Reading a nanobody's interface with an EthD domain-containing protein

The target, an EthD domain-containing protein from Pseudomonadota: MLKMTMLVRRLPSLDHDEFDRYWREAHGPLVTRLALPLRIRRYVQTTVDAGDPVQDALRQARGTLAVDFDGLGELWWDSLDDYRAVRSTPEGLAAVAEVTADERRFVDLSRSCLWFGIERPMIG

The starting binder, a nanobody of 113 residues: DVQLQASGGGSVQAGGSLRLSCVASQNVLDLPHMGWYRQVPGSQRERVALIINEIKFYAGSVEGRFTISRDNAKNSIYLQMNNLKPEDSAVYYCRAYPGRSYWGQGTQVTVSS

The site comprises the target's helical residues E18, R21, Y22, E25, A26, A101, D102, R104 and R105, and its loop residues L11, S13 and L14. Numbering runs sequentially along each chain and follows no antibody scheme. Every structure and binding effect here is computed, and none is an experimental finding.

At the start, the binder's CDR2 loop supplies much of the contact. Its I52, N53, I55 and F57 lie against a surface formed by target L14, E18, R21, Y22, A26 and R105, while the backbone of its K56 hydrogen-bonds to target R21. Binder H33 in CDR1 hydrogen-bonds to target S13, and binder Y97 in CDR3 rests on target L11, P12 and S13. From the framework, binder R47 bonds to the backbone of target S13 and forms a salt bridge with target E18.

All mutations are in the binder. Each mutant is made from, and compared with, the best design so far, called the working design.

Do L29F in CDR1 and N53D in CDR2 make a weaker binder? Result: yes, much weaker, by prediction. Position 29 only grazes target R105 either way. D53 keeps the asparagine's contact with target Y22 and gains a salt bridge to target R105, but brings its negative charge near target D102. That repulsion may outweigh the new bridge.

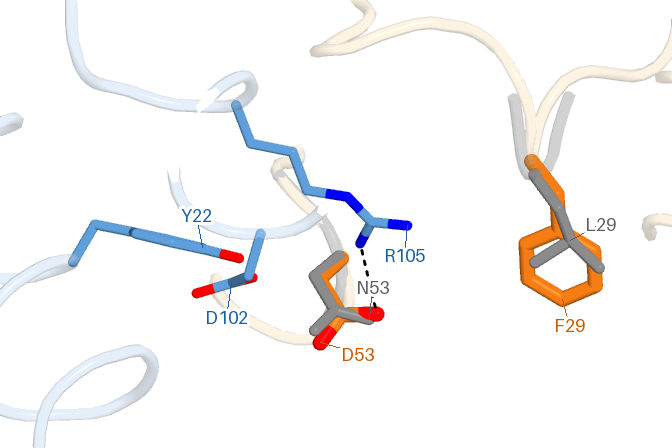
N53D and L29F with target Y22, D102 and R105; in the close-ups, old side chains are gray, new ones orange and target residues blue. These views use one predicted model apiece and draw its polar contacts as dashes; a bond that most other predictions lack is treated as absent in the text.

P32A in CDR1 with L50D in CDR2: good idea or bad? Result: bad; predicted binding drops sharply. Binder P32 only brushes target R104 and R105, as binder L50 does target L14 and E18. The mutant cannot be placed reliably on the target, so its contacts are unknown, though an aspartate near target E18 could be repelled.

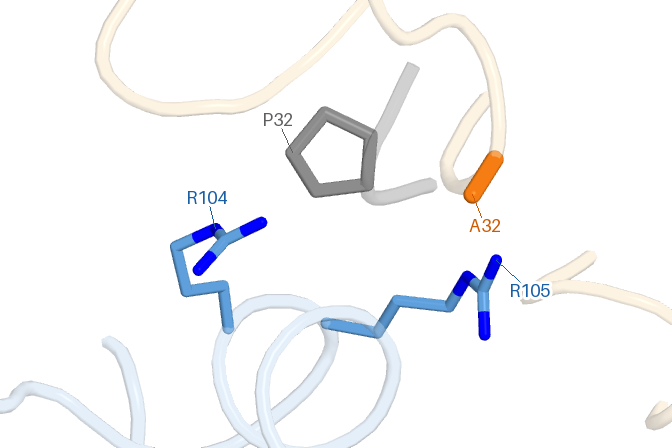
P32A laid onto the earlier design's pose, with target R104 and R105.

Are P32Y and H33Q in CDR1, with E54R and F57Y in CDR2, favourable? Result: yes, favourable in the model. Y32 lies against target R104 and R105, which proline scarcely reached; an aromatic ring suits arginine's long, flat side chain. Q33 keeps the hydrogen bond to target S13 and adds one to the backbone of target R105. R54 bonds to the backbone of target E25, where glutamate made no lasting contact. Y57 gives up contact with target R21 but stays against target E18 and bonds to its backbone.

Elsewhere, binder N53 gains a hydrogen bond to target Y22, and binder Y97 leaves target S13. No mutation can be credited alone, and all four enter the working design.

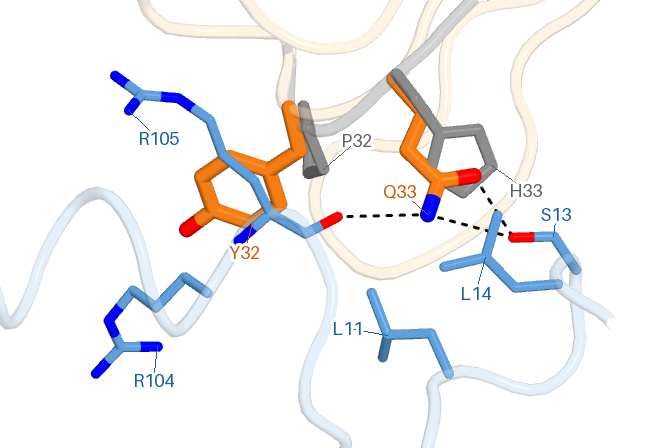
H33Q and P32Y with target L11, S13, L14, R104 and R105.

Would L29M in CDR1 and Y97R in CDR3 improve on the working design? Result: no, a predicted step backward. M29 loses leucine's faint contact with target R105. R97 meets target S13 instead of target L11, and binder Y32 slips off target R104. The leucine in that target loop probably suits a ring better than a charged side chain.

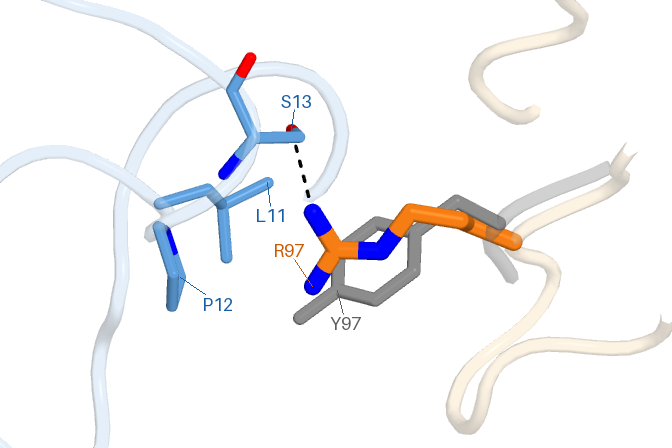
Y97R with target L11, P12 and S13.

Is binding weakened by I52Q, R54A and Y57H in CDR2, plus R95Y in CDR3? Result: yes, greatly, the model predicts. No dependable binding position emerges. Binder I52 fits among target L14, Y22 and R105, a setting that probably prefers hydrocarbon to an amide. The mutant also removes the side chains bonding to the backbones of target E25 and E18, so the cause is uncertain; binder R95 only skims target S13.

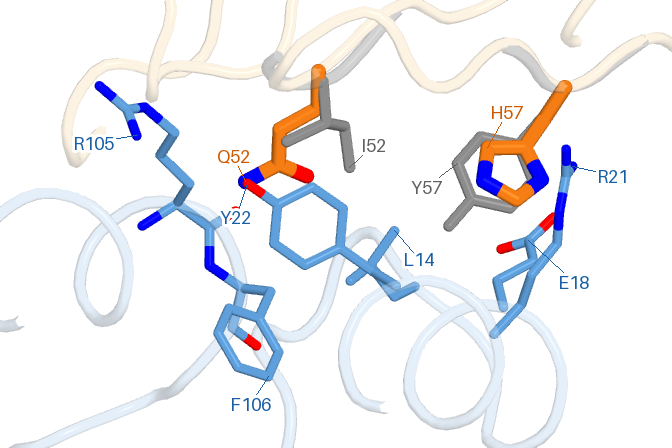
I52Q and Y57H laid onto the earlier design's pose, with target L14, E18, R21, Y22 and R105.

N53D and I55L, both in CDR2: good or bad for binding? Result: bad; computed affinity falls. D53 still touches target Y22 but loses the hydrogen bond to it and again sits near the like charge of target D102. L55 keeps target R21 and Y22 but misses target A26, suggesting that shape matters as well as hydrophobicity.

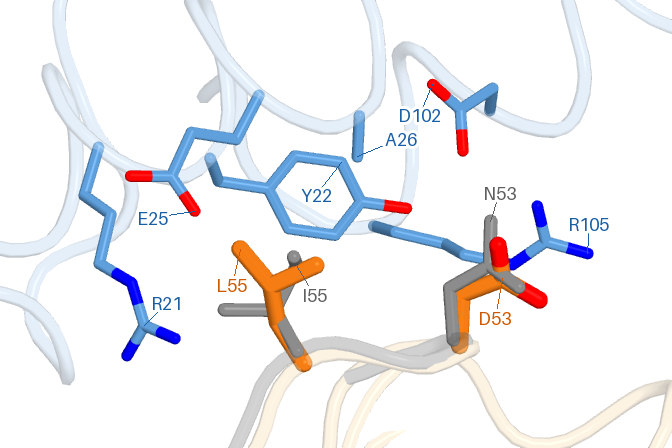
I55L and N53D with target R21, Y22, A26 and D102.

Is K56T in CDR2 with P98K in CDR3 a favourable change? Result: yes, it is predicted to be. Position 56 bonds to target R21 through its backbone, which threonine does just as lysine did. Position 98 makes no lasting contact before or after. The contacts do not explain the gain, and both mutations are carried forward.

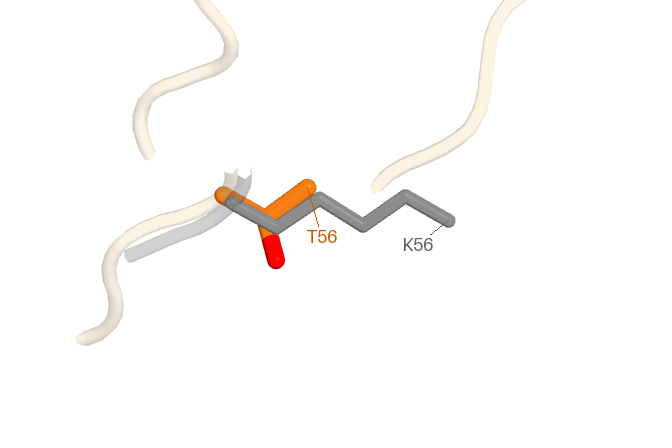
K56T, with no target residue close enough to be drawn.

Do Y32Q in CDR1 and Y57D in CDR2 improve matters? Result: no, a long step backward in the model. The mutant has no trustworthy placement. It removes the rings lying against target R104 and R105 on one side and target E18 on the other, and aspartate may also repel that glutamate.

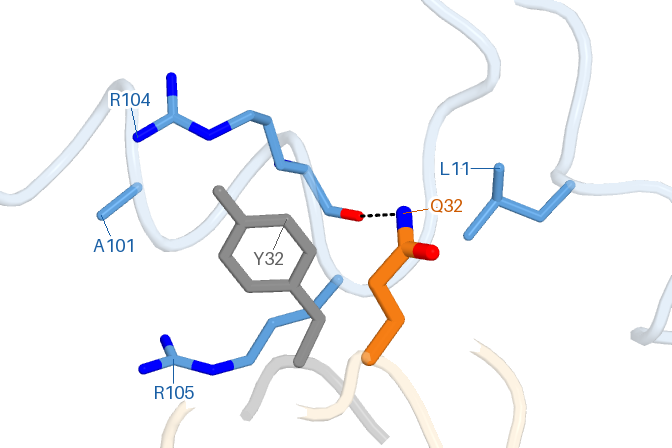
Y32Q with target L11, A101, R104 and R105.

Might L50F and I55R, both in CDR2, make a weaker binder? Result: yes, far weaker, as predicted by the model. How it would bind is unresolved. Binder L50 just reaches target L14, and phenylalanine may crowd that spot. Arginine at 55 replaces a compact hydrophobic contact with target R21, Y22 and A26, and could repel the target's arginine.

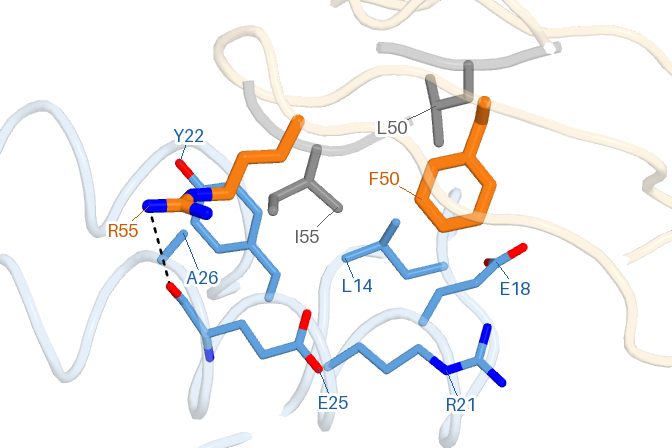
I55R and L50F with target L14, R21, Y22 and A26.

L50F with Y57N, both in CDR2: good idea or bad? Result: bad; expected binding drops steeply. Again no reliable complex appears. Asparagine can form hydrogen bonds but lacks the tyrosine's reach and broad face against target E18. L50F is common to this mutant and the previous one, but is isolated in neither.

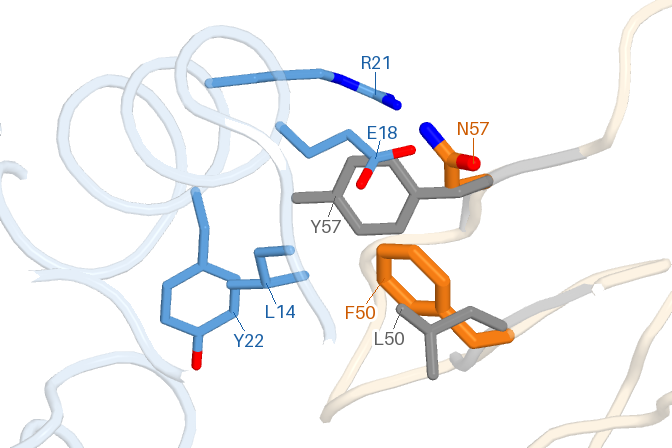
Y57N and L50F laid onto the earlier design's pose, with target L14, E18, R21 and Y22.

Are Y32N and Q33D in CDR1, with N53G and Y57F in CDR2, favourable? Result: no, strongly unfavourable by prediction. N32 keeps target R105 but loses target R104. D33 keeps its bond to target S13 but loses the one to the backbone of target R105, plausibly because aspartate is shorter and has no side-chain donor. G53 leaves target Y22. F57 rests on target E18 and R21 but has no hydroxyl for the backbone bond. The interface thins in several places at once.

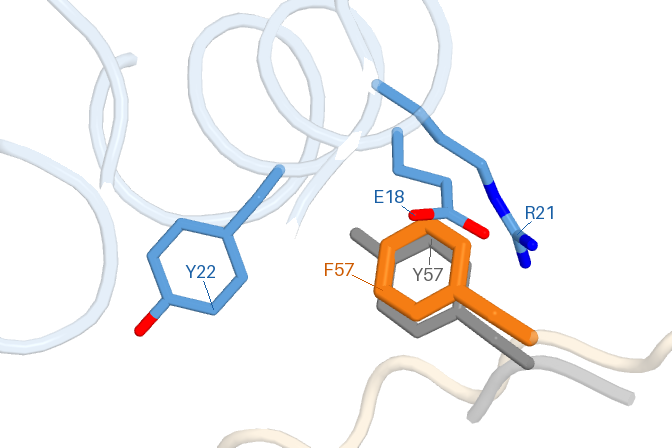
Y57F with target E18, R21 and Y22.

Would I55K, T56I and Y57F in CDR2, with Y97F in CDR3, be an improvement? Result: no, a large predicted setback. The model cannot settle on an arrangement. Lysine puts a positive charge at the position facing target R21, and F57 cannot keep the hydroxyl's bond to target E18. In principle, I56 could keep the backbone bond to target R21 and F97 could still cover target L11, but neither can be checked.

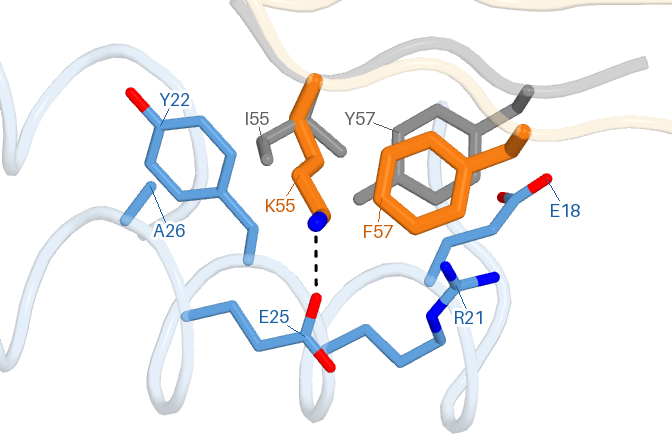
I55K and Y57F with target E18, R21, Y22 and A26.

Do L29I in CDR1 and I55D in CDR2 weaken the binder? Result: yes, by a wide computed margin. The binding position becomes uncertain. Binder L29 hardly meets target R105, so the change at 55 is the likelier cause. With acidic and basic replacements both appearing in much poorer mutants, lost hydrophobic contact with target R21, Y22 and A26 is a better explanation than the sign of the charge.

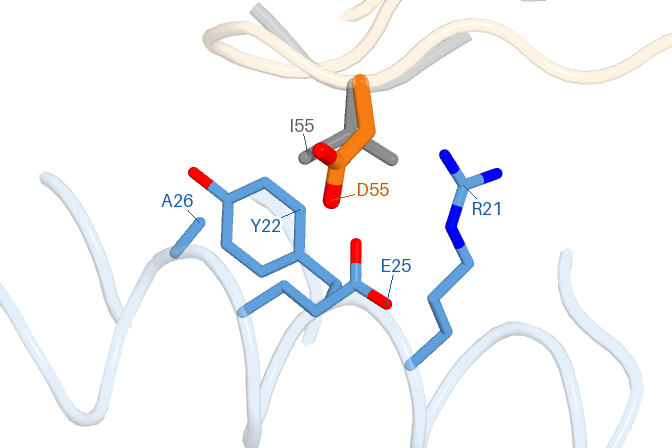
I55D laid onto the earlier design's pose, with target R21, Y22, E25 and A26.

L29Q in CDR1 and S101D in CDR3: good or bad for binding? Result: good; predicted affinity rises. Q29 brushes target R105 as leucine did, and binder position 101 has no stable contact in either form. Binder N53 even loses its hydrogen bond to target Y22, so the contacts leave this gain unexplained. Both mutations join the working design.

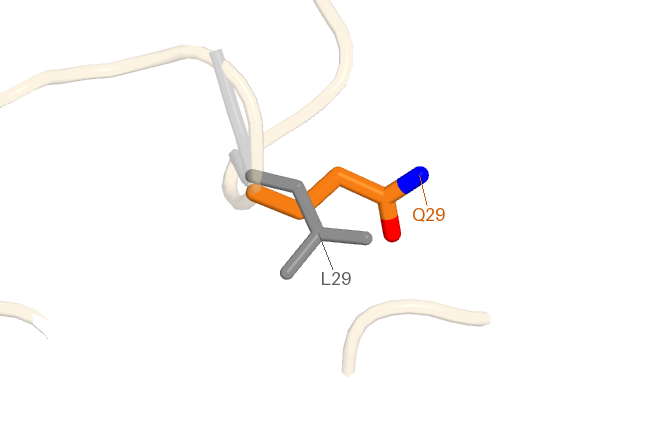
L29Q, with no target residue near enough to be drawn.

Are N53D and I55V in CDR2, with R95L and Y97V in CDR3, favourable? Result: no, highly unfavourable in the model. D53 stays on target Y22 but once more neighbours target D102. The smaller V55 keeps target R21 and Y22 and loses target A26. L95 drops a faint contact with target S13, and V97 no longer reaches target L11. Repulsion and shortened side chains may both contribute.

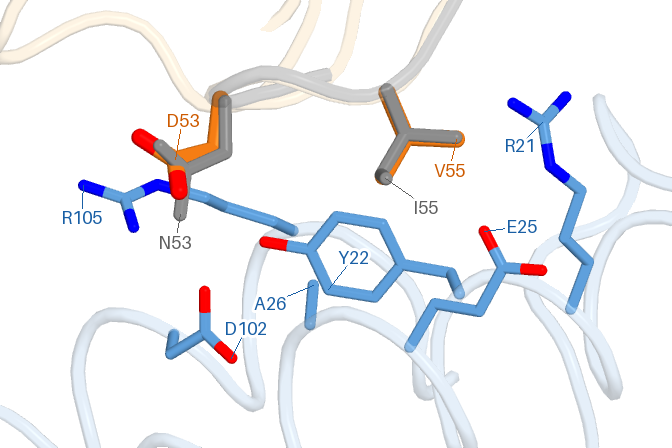
I55V and N53D with target R21, Y22, A26 and D102.

Do Y32A and Q33N in CDR1, with I55V and Y57S in CDR2, improve on the working design? Result: no, the prediction is far worse. No convincing complex is found. Every side chain shrinks, which probably withdraws surface from target R104, R105, A26 and E18 and puts hydrogen bonds out of reach.

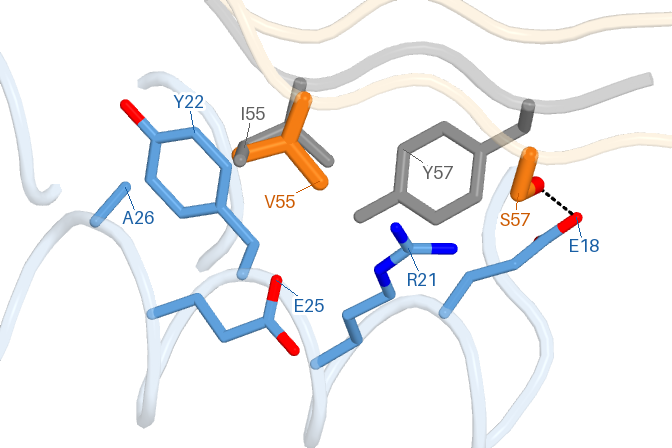
I55V and Y57S with target E18, R21, Y22 and A26.

Do I52T and Y57N, both in CDR2, give a weaker binder? Result: yes, a much weaker one is expected. Its placement is unreliable. Threonine branches like isoleucine but offers less hydrocarbon to target L14, Y22 and R105, while asparagine again removes the ring beside target E18.

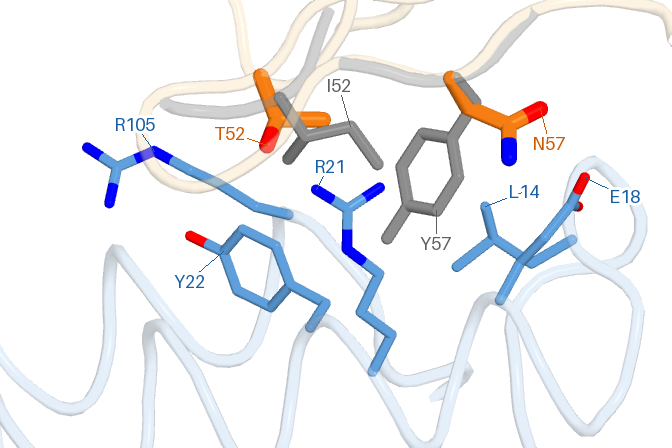
I52T and Y57N laid onto the earlier design's pose, with target L14, E18, Y22 and R105.

Q33Y in CDR1 with I52Y in CDR2: good idea or bad? Result: bad; modelled binding falls a long way. The model finds no secure fit. Tyrosine may be too bulky both for the glutamine's link between target S13 and R105 and for the isoleucine's place beside target L14 and Y22.

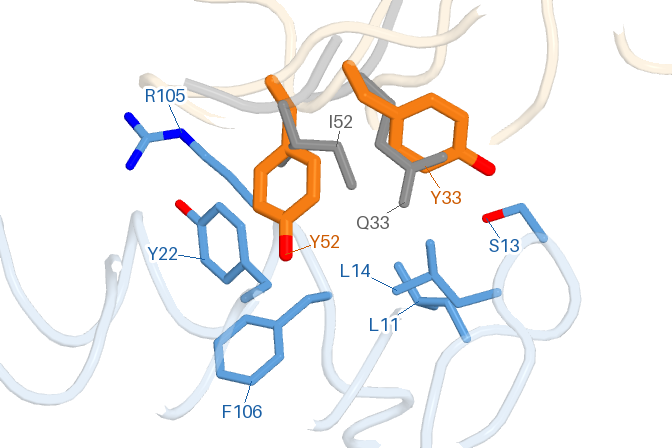
I52Y and Q33Y laid onto the earlier design's pose, with target S13, L14, Y22 and R105.

Are Y32F and Q33S in CDR1, with I55P and Y57G in CDR2, favourable? Result: no, predicted to be very unfavourable. The bound arrangement is undetermined. F32 retains a ring for target R104 and R105, but serine is probably too short to replace the bonds of binder Q33. Proline and glycine strip away surface facing target R21, Y22, A26 and E18, and may distort the binder's loop.

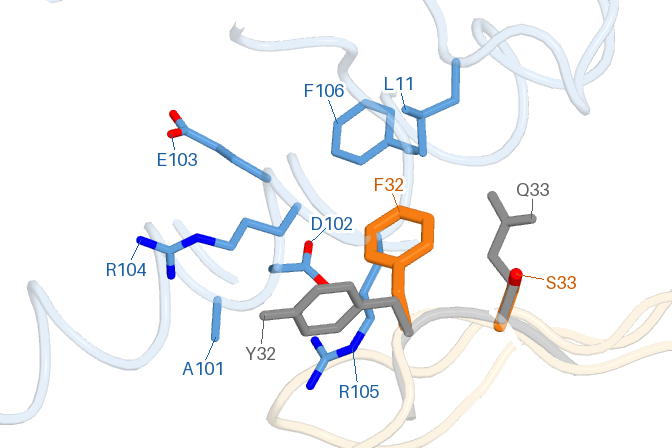
Y32F and Q33S laid onto the earlier design's pose, with target L11, R104 and R105.

The best design overall carries L29Q, P32Y, H33Q, E54R, K56T, F57Y, P98K and S101D. It is predicted to bind far better than the start, and its interface is modelled with confidence.

Its sequence: DVQLQASGGGSVQAGGSLRLSCVASQNVQDLYQMGWYRQVPGSQRERVALIINRITYYAGSVEGRFTISRDNAKNSIYLQMNNLKPEDSAVYYCRAYKGRDYWGQGTQVTVSS

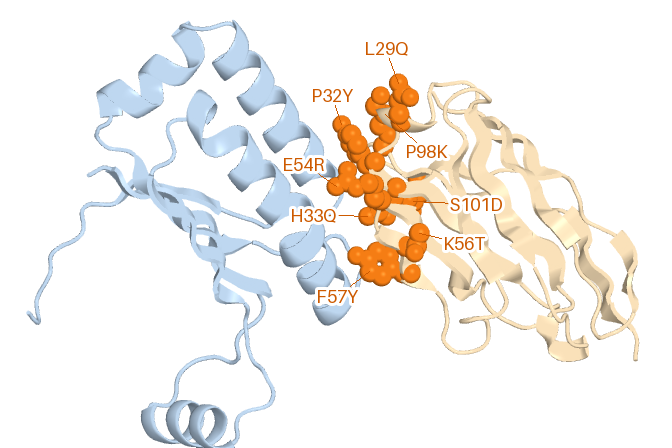
The final complex, with the target pale blue, the binder pale orange and side chains that differ from the start as orange spheres.

What does this target want from a binder? The predictions favour medium-sized hydrophobic side chains in CDR2: isoleucine at 52 against target L14, Y22 and R105, and at 55 against target R21, Y22 and A26. Between them, they favour a neutral asparagine at 53 beside target Y22. They also favour tyrosines around this core, at 32 for target R104 and R105, at 57 for target E18 and at 97 for target L11.

The preferred polar anchors are glutamine at 33, linking target S13 to the backbone of target R105, and the backbone at 56, bonding to target R21. Binder R47 holds target S13 and E18, though it is never varied. Binder Q29, K98 and D101 accompany predicted gains without a clear interface role, and the bond from binder R54 to target E25 is not among the final contacts.

The predictions argue against aspartate at 53 near target D102, charge or altered shape at 55, polar or bulky replacements at 52, swapping the tyrosines for non-aromatic residues, and aspartate or phenylalanine at 50. Since every mutant combines mutations, these preferences are inferences from patterns, and whether any of these designs binds in reality remains unknown.